Mutating a minibinder against a Vescimonas DUF1893 protein

The target is a DUF1893 domain-containing protein from Vescimonas: MTDLERAKEALTTIDCTCALCRDEEVRTTQLRGVAPLLSWLEEGLSGWSVADRVVGAGAAWLYTLLHPAMVYAPVMSRRATAILTQYGVPYTCDEVAESILNRTGTGLCPMEEATANAADPQQALAAIRQKVQELRAMSGR

The starting minibinder is: MSELERAVVRVYRSFGSSEEEARRVAREVASKLSEEEKRRLLALLREALEEKDDFDAIYQRAQGRYAITALLRAKQ

This is the structural model for those sequences.
Amino acid sequence: MTDLERAKEALTTIDCTCALCRDEEVRTTQLRGVAPLLSWLEEGLSGWSVADRVVGAGAAWLYTLLHPAMVYAPVMSRRATAILTQYGVPYTCDEVAESILNRTGTGLCPMEEATANAADPQQALAAIRQKVQELRAMSGR
Amino acid sequence: MSELERAVVRVYRSFGSSEEEARRVAREVASKLSEEEKRRLLALLREALEEKDDFDAIYQRAQGRYAITALLRAKQ
């Protein structure tokens, strides 16, 4: 089995939101959204094959900084695939969705909205970090 | 439309599908899945659509969308 195949198997057999595999070592997380990606950037992870539950533009921007060996998700947004392609991040997905909307369907999800004007990965990272801080402040965290 | 069909439409609309495409998928679910598969799928979609937190809702709806496509693929 490849590392990507191991990560995909873990995603389907373990209760997790994202799985990583490198040299047959598997890691999983139940953290939601972009939080695990931000944590892995701080850790300095690189070269892992990733199976993520869903990849939107926010996650895609972070993957351009993580330098994964490959990213899989059952569904990726159109914007996410464009970002991954532009920056040469290898990926595969089962389906491409036109967008990812917020819970009420009134607009884009928060990370899609926050990164809408980002021109490069560092601008996107700054926007994502700012948005996470804003959301934590609103929840009293 | 049945409750299941409405739930399928809401999930697909959450990912930017047109109303027409979302309804097409819902009709495919209604015609191809067994009653037991429909019952299990509806329970999963209800849970996904009840979620109030934007981050959890996106994750749960992605799970719902994957379940729909996996079940339909198994019928081909």
């Amino acid at each position: 089995m490849t590392d990507l195949e191991r990560a995909k198997e873990a995603l389907t057999t373990i209760d997790c939101t994202c799985a990583l595999c490198r040299d047959e070592e598997v890691r999983t997380t139940q953290l939601r959204g972009v939080a695990p990606l931000l944590s892995w950037l701080e850790e300095g992870l690189s070269g892992w094959s990733v199976a993520d539950r869903v990849v939107g533009a926010g996650a895609a921007w972070l993957y351009t900084l993580l330098h994964p060996a490959m990213v899989y998700a059952p569904v990726m947004s159109r914007r996410a695939t464009a970002i991954l392609t532009q920056y040469g991040v290898p990926y595969t997905c089962d389906e491409v969705a036109e967008s990812i909307l917020n819970r009420t369907g009134t607009g884009l999800c928060p990370m899609e909205e926050a990164t809408a004007n980002a021109a490069d990965p560092q601008q996107a990272l700054a926007a994502i970090r700012q948005k996470v801080q804003e959301l934590r402040a609103m929840s009293g965290r | 439309m049945s409750e299941l069909e409405r739930a399928v439409v809401r999930v697909y609309r959450s990912f930017g599908s047109s109303e027409e495409e979302a309804r097409r998928v819902a009709r495919e679910v209604a015609s191809k899945l067994s009653e037991e598969e429909k019952r299990r799928l509806l329970a999963l979609l209800r849970e996904a659509l009840e979620e109030k937190d934007d981050f959890d809702a996106i994750y749960q709806r992605a799970q719902g969308r994957y379940a729909i496509t996996a079940l339909l693929r198994a019928k081909q």

Nothing here has been measured in a laboratory; the structures and all effects on binding are a model's predictions.

What does p.Arg61Lys, in the binder's helix 4, do to the starting design? Predicted affinity decreases, so the starting design remains the baseline. Arginine both lies against target Arg103 and hydrogen-bonds to its backbone. Lysine keeps the charge and the bond but loses the packing, while binder Tyr59 parts from target Thr17. Either loss may contribute.

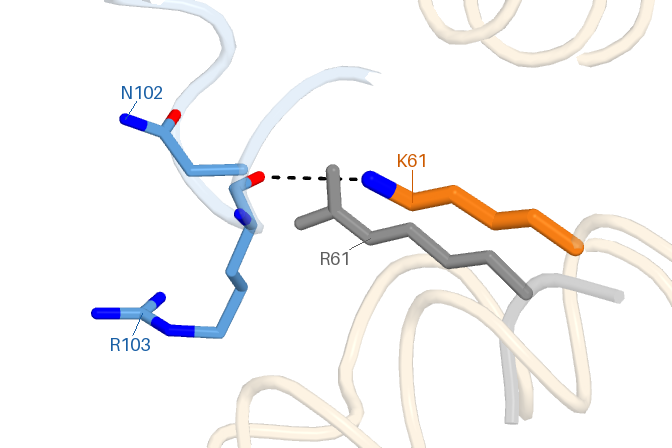
The p.Arg61Lys site beside target Asn102 and Arg103, with the old side chain gray, the new one orange and target residues blue. In every panel, a dashed line is a polar contact in that particular model; a bond that most other predictions lack is treated as absent in the text.

How do p.Gly16Leu, in a loop, and p.Ala62Gly, in helix 4, fare together? They are computed to be strongly unfavorable. In the baseline, Gly16 grazes target Glu98 and Ser99, and Ala62 rests on target Val54. The variant cannot be placed reliably on the target. Leucine might strain the loop, or glycine might loosen the helix and uncover Val54.

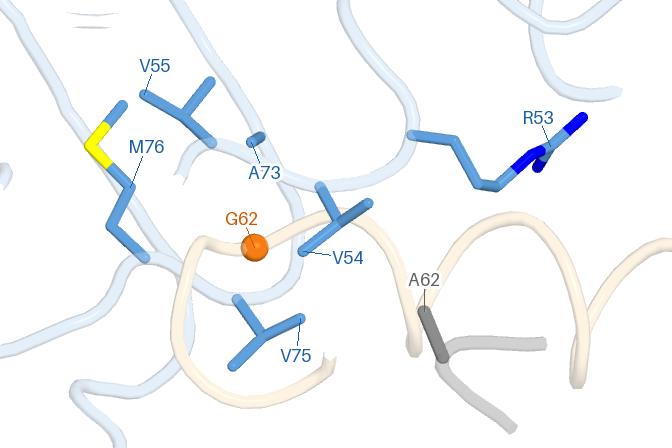
The p.Ala62Gly site, overlaid on the baseline pose, near target Arg53, Val54 and Val75.

What follows from p.Phe15Asn in helix 1 with p.Ile58Leu in helix 4? Predicted affinity is far lower. Phe15 covers target Val75, Ala97 and Ile100 while its backbone pairs with Glu98 and Ser99, and Ile58 meets target Ile100 and Cys109. No dependable binding arrangement emerges for the variant. Small, polar asparagine is plausibly a poor match for this hydrophobic patch, though its effect is not isolated.

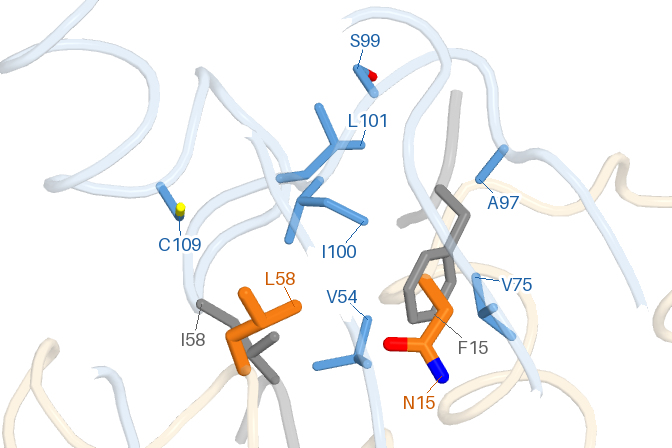
The p.Phe15Asn and p.Ile58Leu sites with target Val75, Ala97, Ile100 and Cys109.

What about p.Asp53Glu, in the loop before helix 4, with p.Asp56Glu and p.Ile58Leu in that helix? The modelled interface deteriorates. Position 53 loses its faint contact with target Arg103, and Glu56 touches target Arg32 without the salt bridge that aspartate makes. Leu58 keeps target Ile100 but trades Cys109 for Val54. Even mutations that preserve charge or hydrophobicity change a side chain's reach and shape.

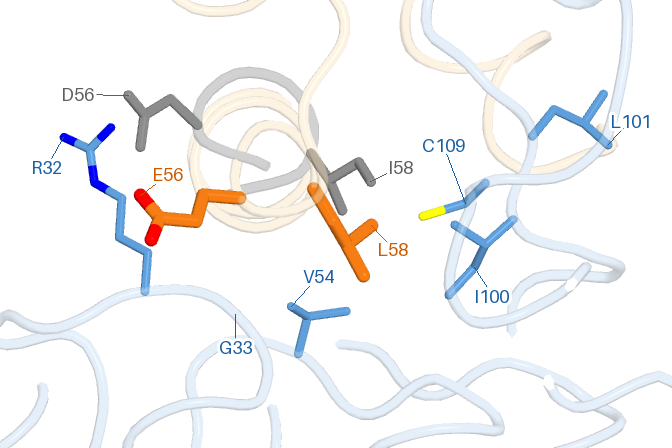
The p.Ile58Leu and p.Asp56Glu sites with target Arg32, Val54, Ile100 and Cys109.

How does helix 4 take p.Asp56Glu, p.Gln63Thr and p.Tyr66Arg? This variant comes out far behind in the prediction. The original residues contact target Arg32, Arg53 and Pro74, respectively, with Asp56 forming a salt bridge. The new complex is too uncertain for its contacts to explain the result.

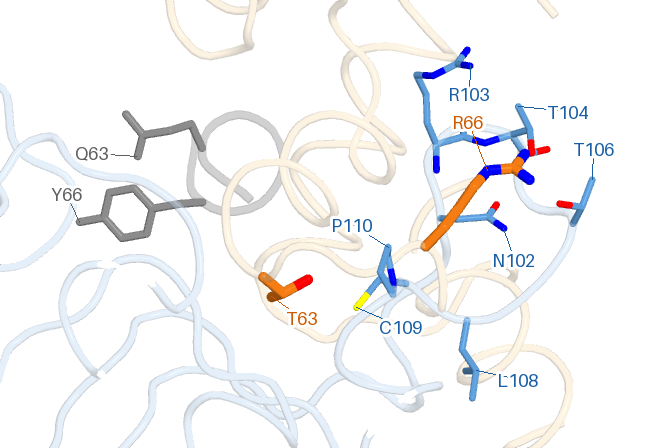
The p.Tyr66Arg and p.Gln63Thr sites, overlaid on the baseline pose, with target Asn102, Arg103 and Pro110 among the residues drawn.

What happens when p.Phe15Tyr, p.Asp53Gln and p.Arg61Glu are combined? Predicted affinity decreases sharply, and the model finds no convincing placement. Tyrosine would bring a hydroxyl to the hydrophobic patch under Phe15, and glutamate cannot donate Arg61's hydrogen bond to the backbone of target Arg103. Both are plausible costs, and removing Asp53's charge near Arg103 may also matter.

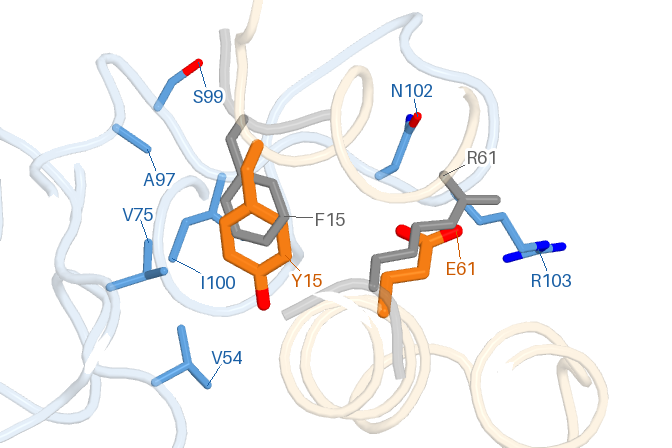
The p.Phe15Tyr and p.Arg61Glu sites with target Val75, Ala97, Ile100 and Arg103.

Where do p.Arg13Ile in helix 1, p.Glu51Gln in a loop and p.Ile58Ala leave the design? Its predicted affinity is lower. Positions 13 and 51 only brush target Leu101 and Arg103, before and after. The clearest change is at 58, where alanine scarcely reaches target Ile100 and Cys109. Lost hydrophobic packing is the likeliest explanation, although the mutations are not separated.

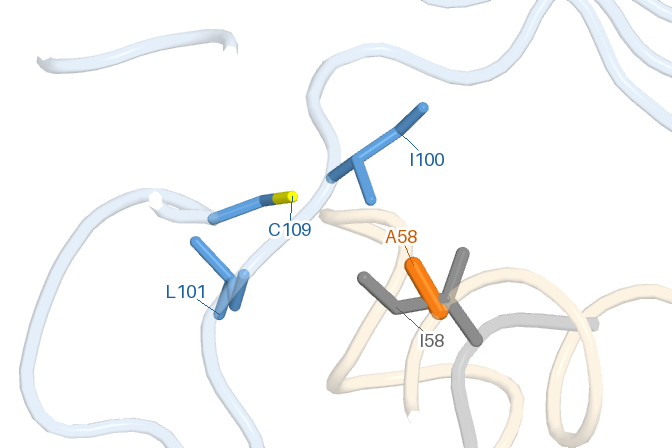
The p.Ile58Ala site facing target Ile100, Leu101 and Cys109.

What is the effect of p.Asp56Gln, p.Arg61Met and p.Arg73Lys, all in helix 4? The set is computed to be unfavorable. Neutral Gln56 replaces the salt bridge to target Arg32 with a hydrogen bond. Met61 only skims target Arg103 and cannot bond to its backbone as arginine does, while Lys73 loses a marginal contact with target Asp94. These polar losses may add up.

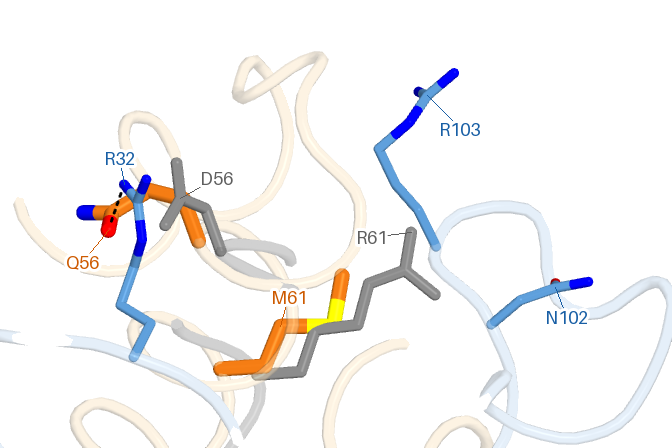
The p.Asp56Gln and p.Arg61Met sites with target Arg32, Asn102 and Arg103.

What does p.Tyr66Arg do alone? It comes out behind in the prediction. Both side chains lie against target Pro74, but arginine puts a positive charge near target Arg53, which suggests repulsion in this arrangement. Binder Phe55 also shifts from target Met111 toward Arg32.

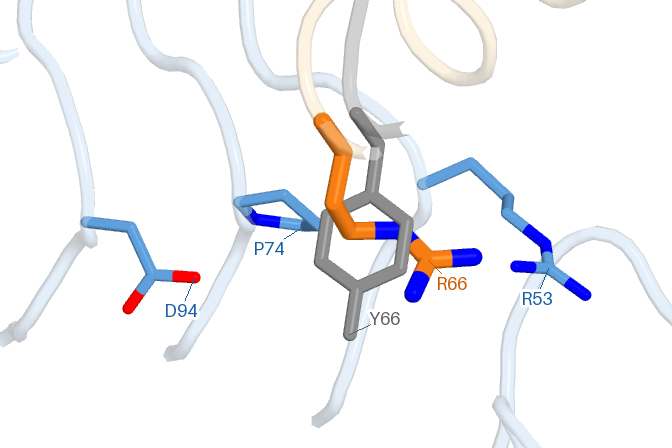
The p.Tyr66Arg site among target Arg53, Pro74 and Asp94.

How does the design respond to p.Asp54Glu, p.Phe55Asp and p.Asp56Glu at the start of helix 4? The modelled interface improves, and this variant becomes the baseline. The longer Glu54 keeps the hydrogen bond to the backbone of target Arg103 and adds packing against Asn102, Arg103 and Pro110. Position 55 leaves target Met111 and Leu135 for Arg32 and Gly33, bonding to the glycine's backbone.

Glu56 loses the salt bridge to target Arg32, but binder Asp53 takes it over, and binder Arg61 lets go of target Arg103. An acidic cluster seems to suit this arginine-rich surface, though no single mutation can take the credit.

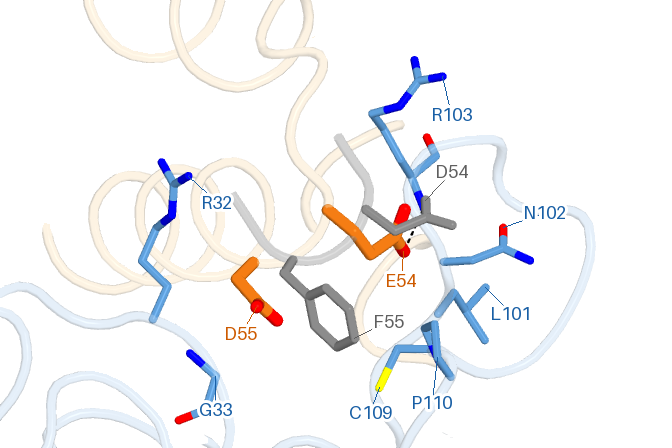
The p.Asp54Glu and p.Phe55Asp sites with target Arg32, Gly33, Asn102, Arg103 and Pro110.

What if this baseline receives p.Glu54Trp and p.Asp55Trp? Predicted affinity is much lower. Both rings find partners, Trp54 at target Pro110 and Leu135, and Trp55 at target Arg32 and Gly33. However, the hydrogen bonds to the Arg103 and Gly33 backbones disappear along with the negative charges. Bulk apparently cannot replace these polar interactions.

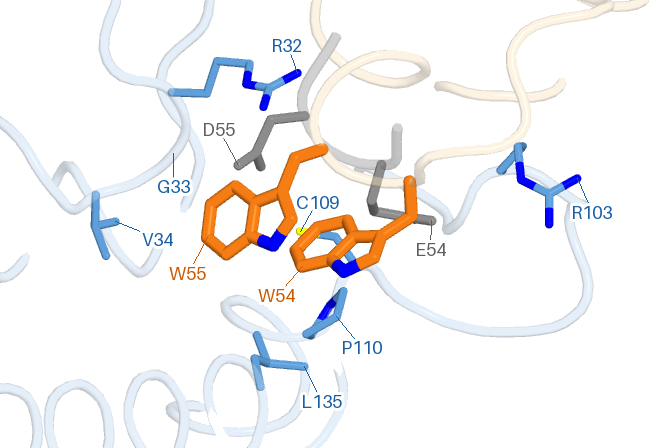
The p.Glu54Trp and p.Asp55Trp sites with target Arg32, Gly33, Pro110 and Leu135.

What comes of reversing one charge with p.Glu54Lys? The mutation is computed to be highly unfavorable, leaving no trustworthy model of the complex. Glutamate nestles among target Asn102, Arg103 and Pro110 and bonds to the Arg103 backbone. Lysine's charged tip cannot accept a hydrogen bond and would probably be repelled by that arginine.

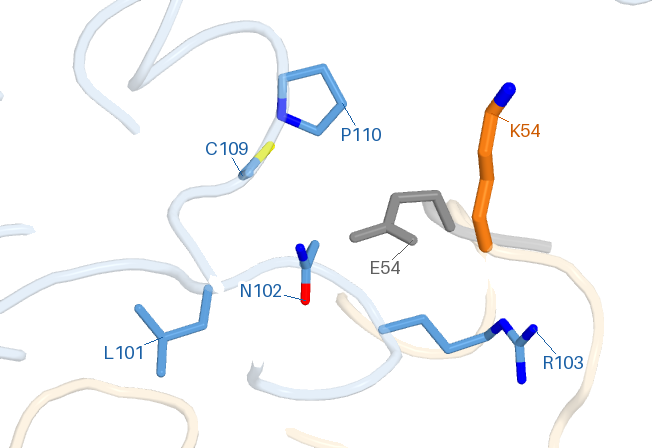
The p.Glu54Lys site beside target Asn102, Arg103 and Pro110.

How does p.Phe15Leu fare alongside p.Tyr66Arg? The modelled interface deteriorates greatly. Leu15 retains target Ala97 and the backbone bond to Glu98, but loses Ile100 and the bond to Ser99. Position 66, which lies against target Asp94 in this baseline, gains a salt bridge to it, while binder Asp55 loses its packing with target Arg32 and Gly33. The missing phenylalanine ring is a reasonable suspect, though this pair alone cannot establish that.

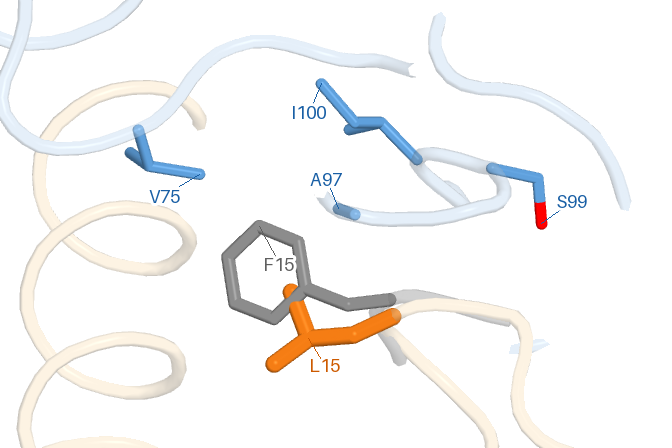
The p.Phe15Leu site with target Val75, Ala97, Ser99 and Ile100.

What does p.Ala57Leu change in helix 4? Predicted affinity decreases. Leucine presses against target Arg103, which alanine only grazes in this baseline. Yet binder Lys52 loses its backbone hydrogen bond to Arg103, and binder Asp53 loses packing with target Arg32. The larger side chain may gain its contact at its neighbors' expense.

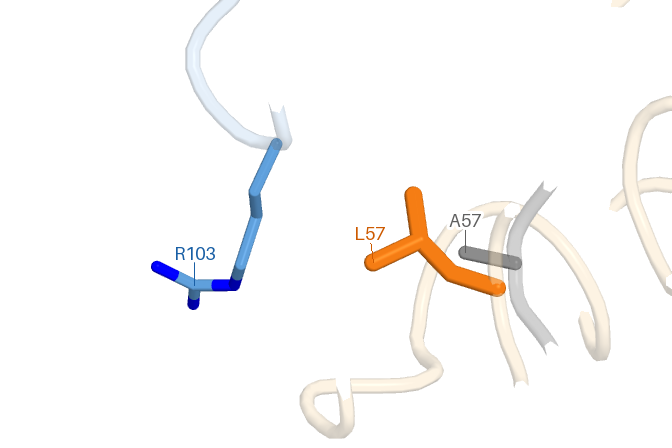
The p.Ala57Leu site next to target Arg103.

What results from pairing p.Arg61Met with p.Tyr66Arg? The variant comes out ahead in the prediction, and both mutations enter the baseline. Met61 gives up a hydrogen bond to the backbone of target Leu101 and makes little contact. Arg66 turns tyrosine's packing with target Asp94 into a salt bridge and rests on Pro74. Elsewhere, binder Arg10 bonds to the backbone of target Arg103 and binder Glu56 pairs with target Arg53, though binder Ile58 and Tyr59 lose some packing.

Arg66 is unfavorable in the starting design's model, where it sits near target Arg53, so its value probably depends on its surroundings. It also pairs with Asp94 in the Leu15 variant, so that bridge alone guarantees nothing.

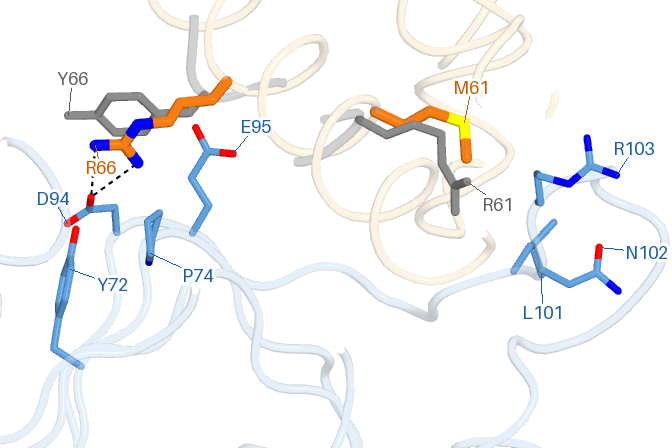
The p.Tyr66Arg and p.Arg61Met sites with target Pro74, Asp94, Leu101 and Arg103.

What do p.Ala7Leu in helix 1 and p.Glu51Gln do together? Predicted affinity is essentially unchanged, and neither is kept. Position 7 has no lasting target contact with either side chain, and position 51 stays at the fringe of target Arg103, consistent with both being peripheral.

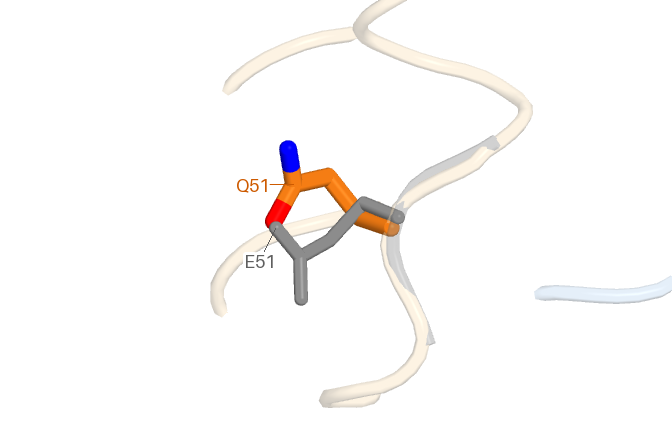
The p.Glu51Gln site, with no target residue near enough to draw.

How does p.Thr69Lys, farther along helix 4, compare with the baseline? Predicted affinity increases, and the mutation is carried forward. Threonine hardly reaches target Glu95, whereas lysine lies along it and forms a salt bridge. Length and complementary charge likely explain the gain. Binder Arg10 also adds a bond to the backbone of target Thr104, and binder Glu56 settles against target Arg32.

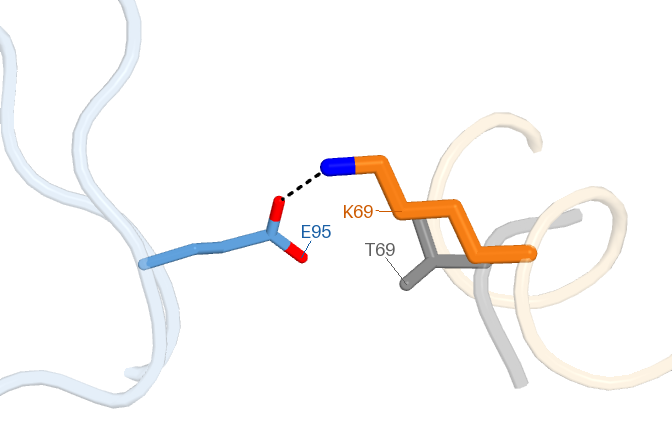
The p.Thr69Lys site opposite target Glu95.

What about p.Arg13Lys, p.Lys32Leu and p.Leu44Gln, in binder helices 1, 2 and 3? The variant comes out about level in the prediction, so the baseline stands. Position 13 still just brushes target Leu101, and the other two have no persistent target contact before or after. The contacts just gained by binder Arg10 and Glu56 vanish, which suggests they contribute little.

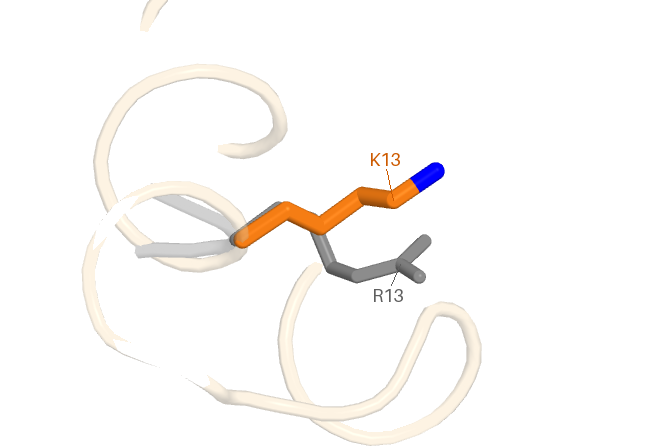
The p.Arg13Lys site, with no target residue within drawing range.

The best design overall carries p.Asp54Glu, p.Phe55Asp, p.Asp56Glu, p.Arg61Met, p.Tyr66Arg and p.Thr69Lys. Its interface is modelled with confidence, and its predicted affinity is far higher than the starting design's. Its sequence is: MSELERAVVRVYRSFGSSEEEARRVAREVASKLSEEEKRRLLALLREALEEKDEDEAIYQMAQGRRAIKALLRAKQ

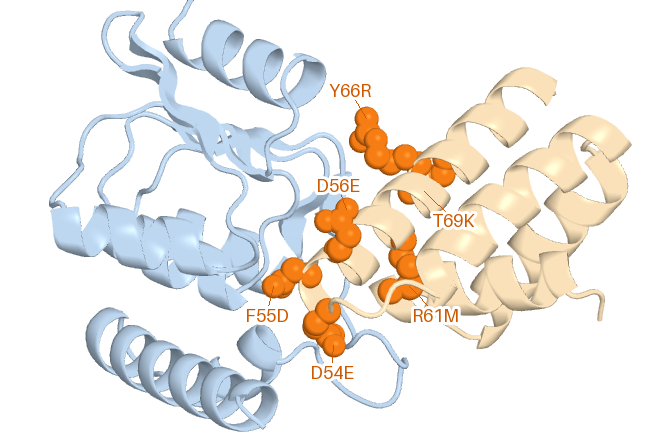
The whole final complex, with the target pale blue, the binder pale orange and side chains that differ from the start as orange spheres.

The predictions favor a binder that combines hydrophobic anchors with two oppositely charged patches. Binder Phe15 covers target Ala97 and Ile100, binder Ile58 also meets Ile100, and the backbone of binder Ser14 and Phe15 pairs with target Glu98, Ser99 and Leu101. The binder's acidic run from Asp53 to Glu56 engages target Arg32, Gly33, Arg53 and Arg103, with glutamate at 54 the best-supported choice. Farther along helix 4, long basic side chains at 65, 66 and 69 complement target Asp94 and Glu95, although Arg66 features in a gain only alongside Met61 and the acidic run.

The predictions disfavor lysine at binder position 54, leucine at 57 and a positive charge left close to target Arg53. On the weaker evidence of combined mutations, they also argue against replacing Phe15 or Ile58 and against tryptophans at 54 and 55. The mutations tried at binder positions 7, 13, 32, 44 and 51 bring no computed benefit.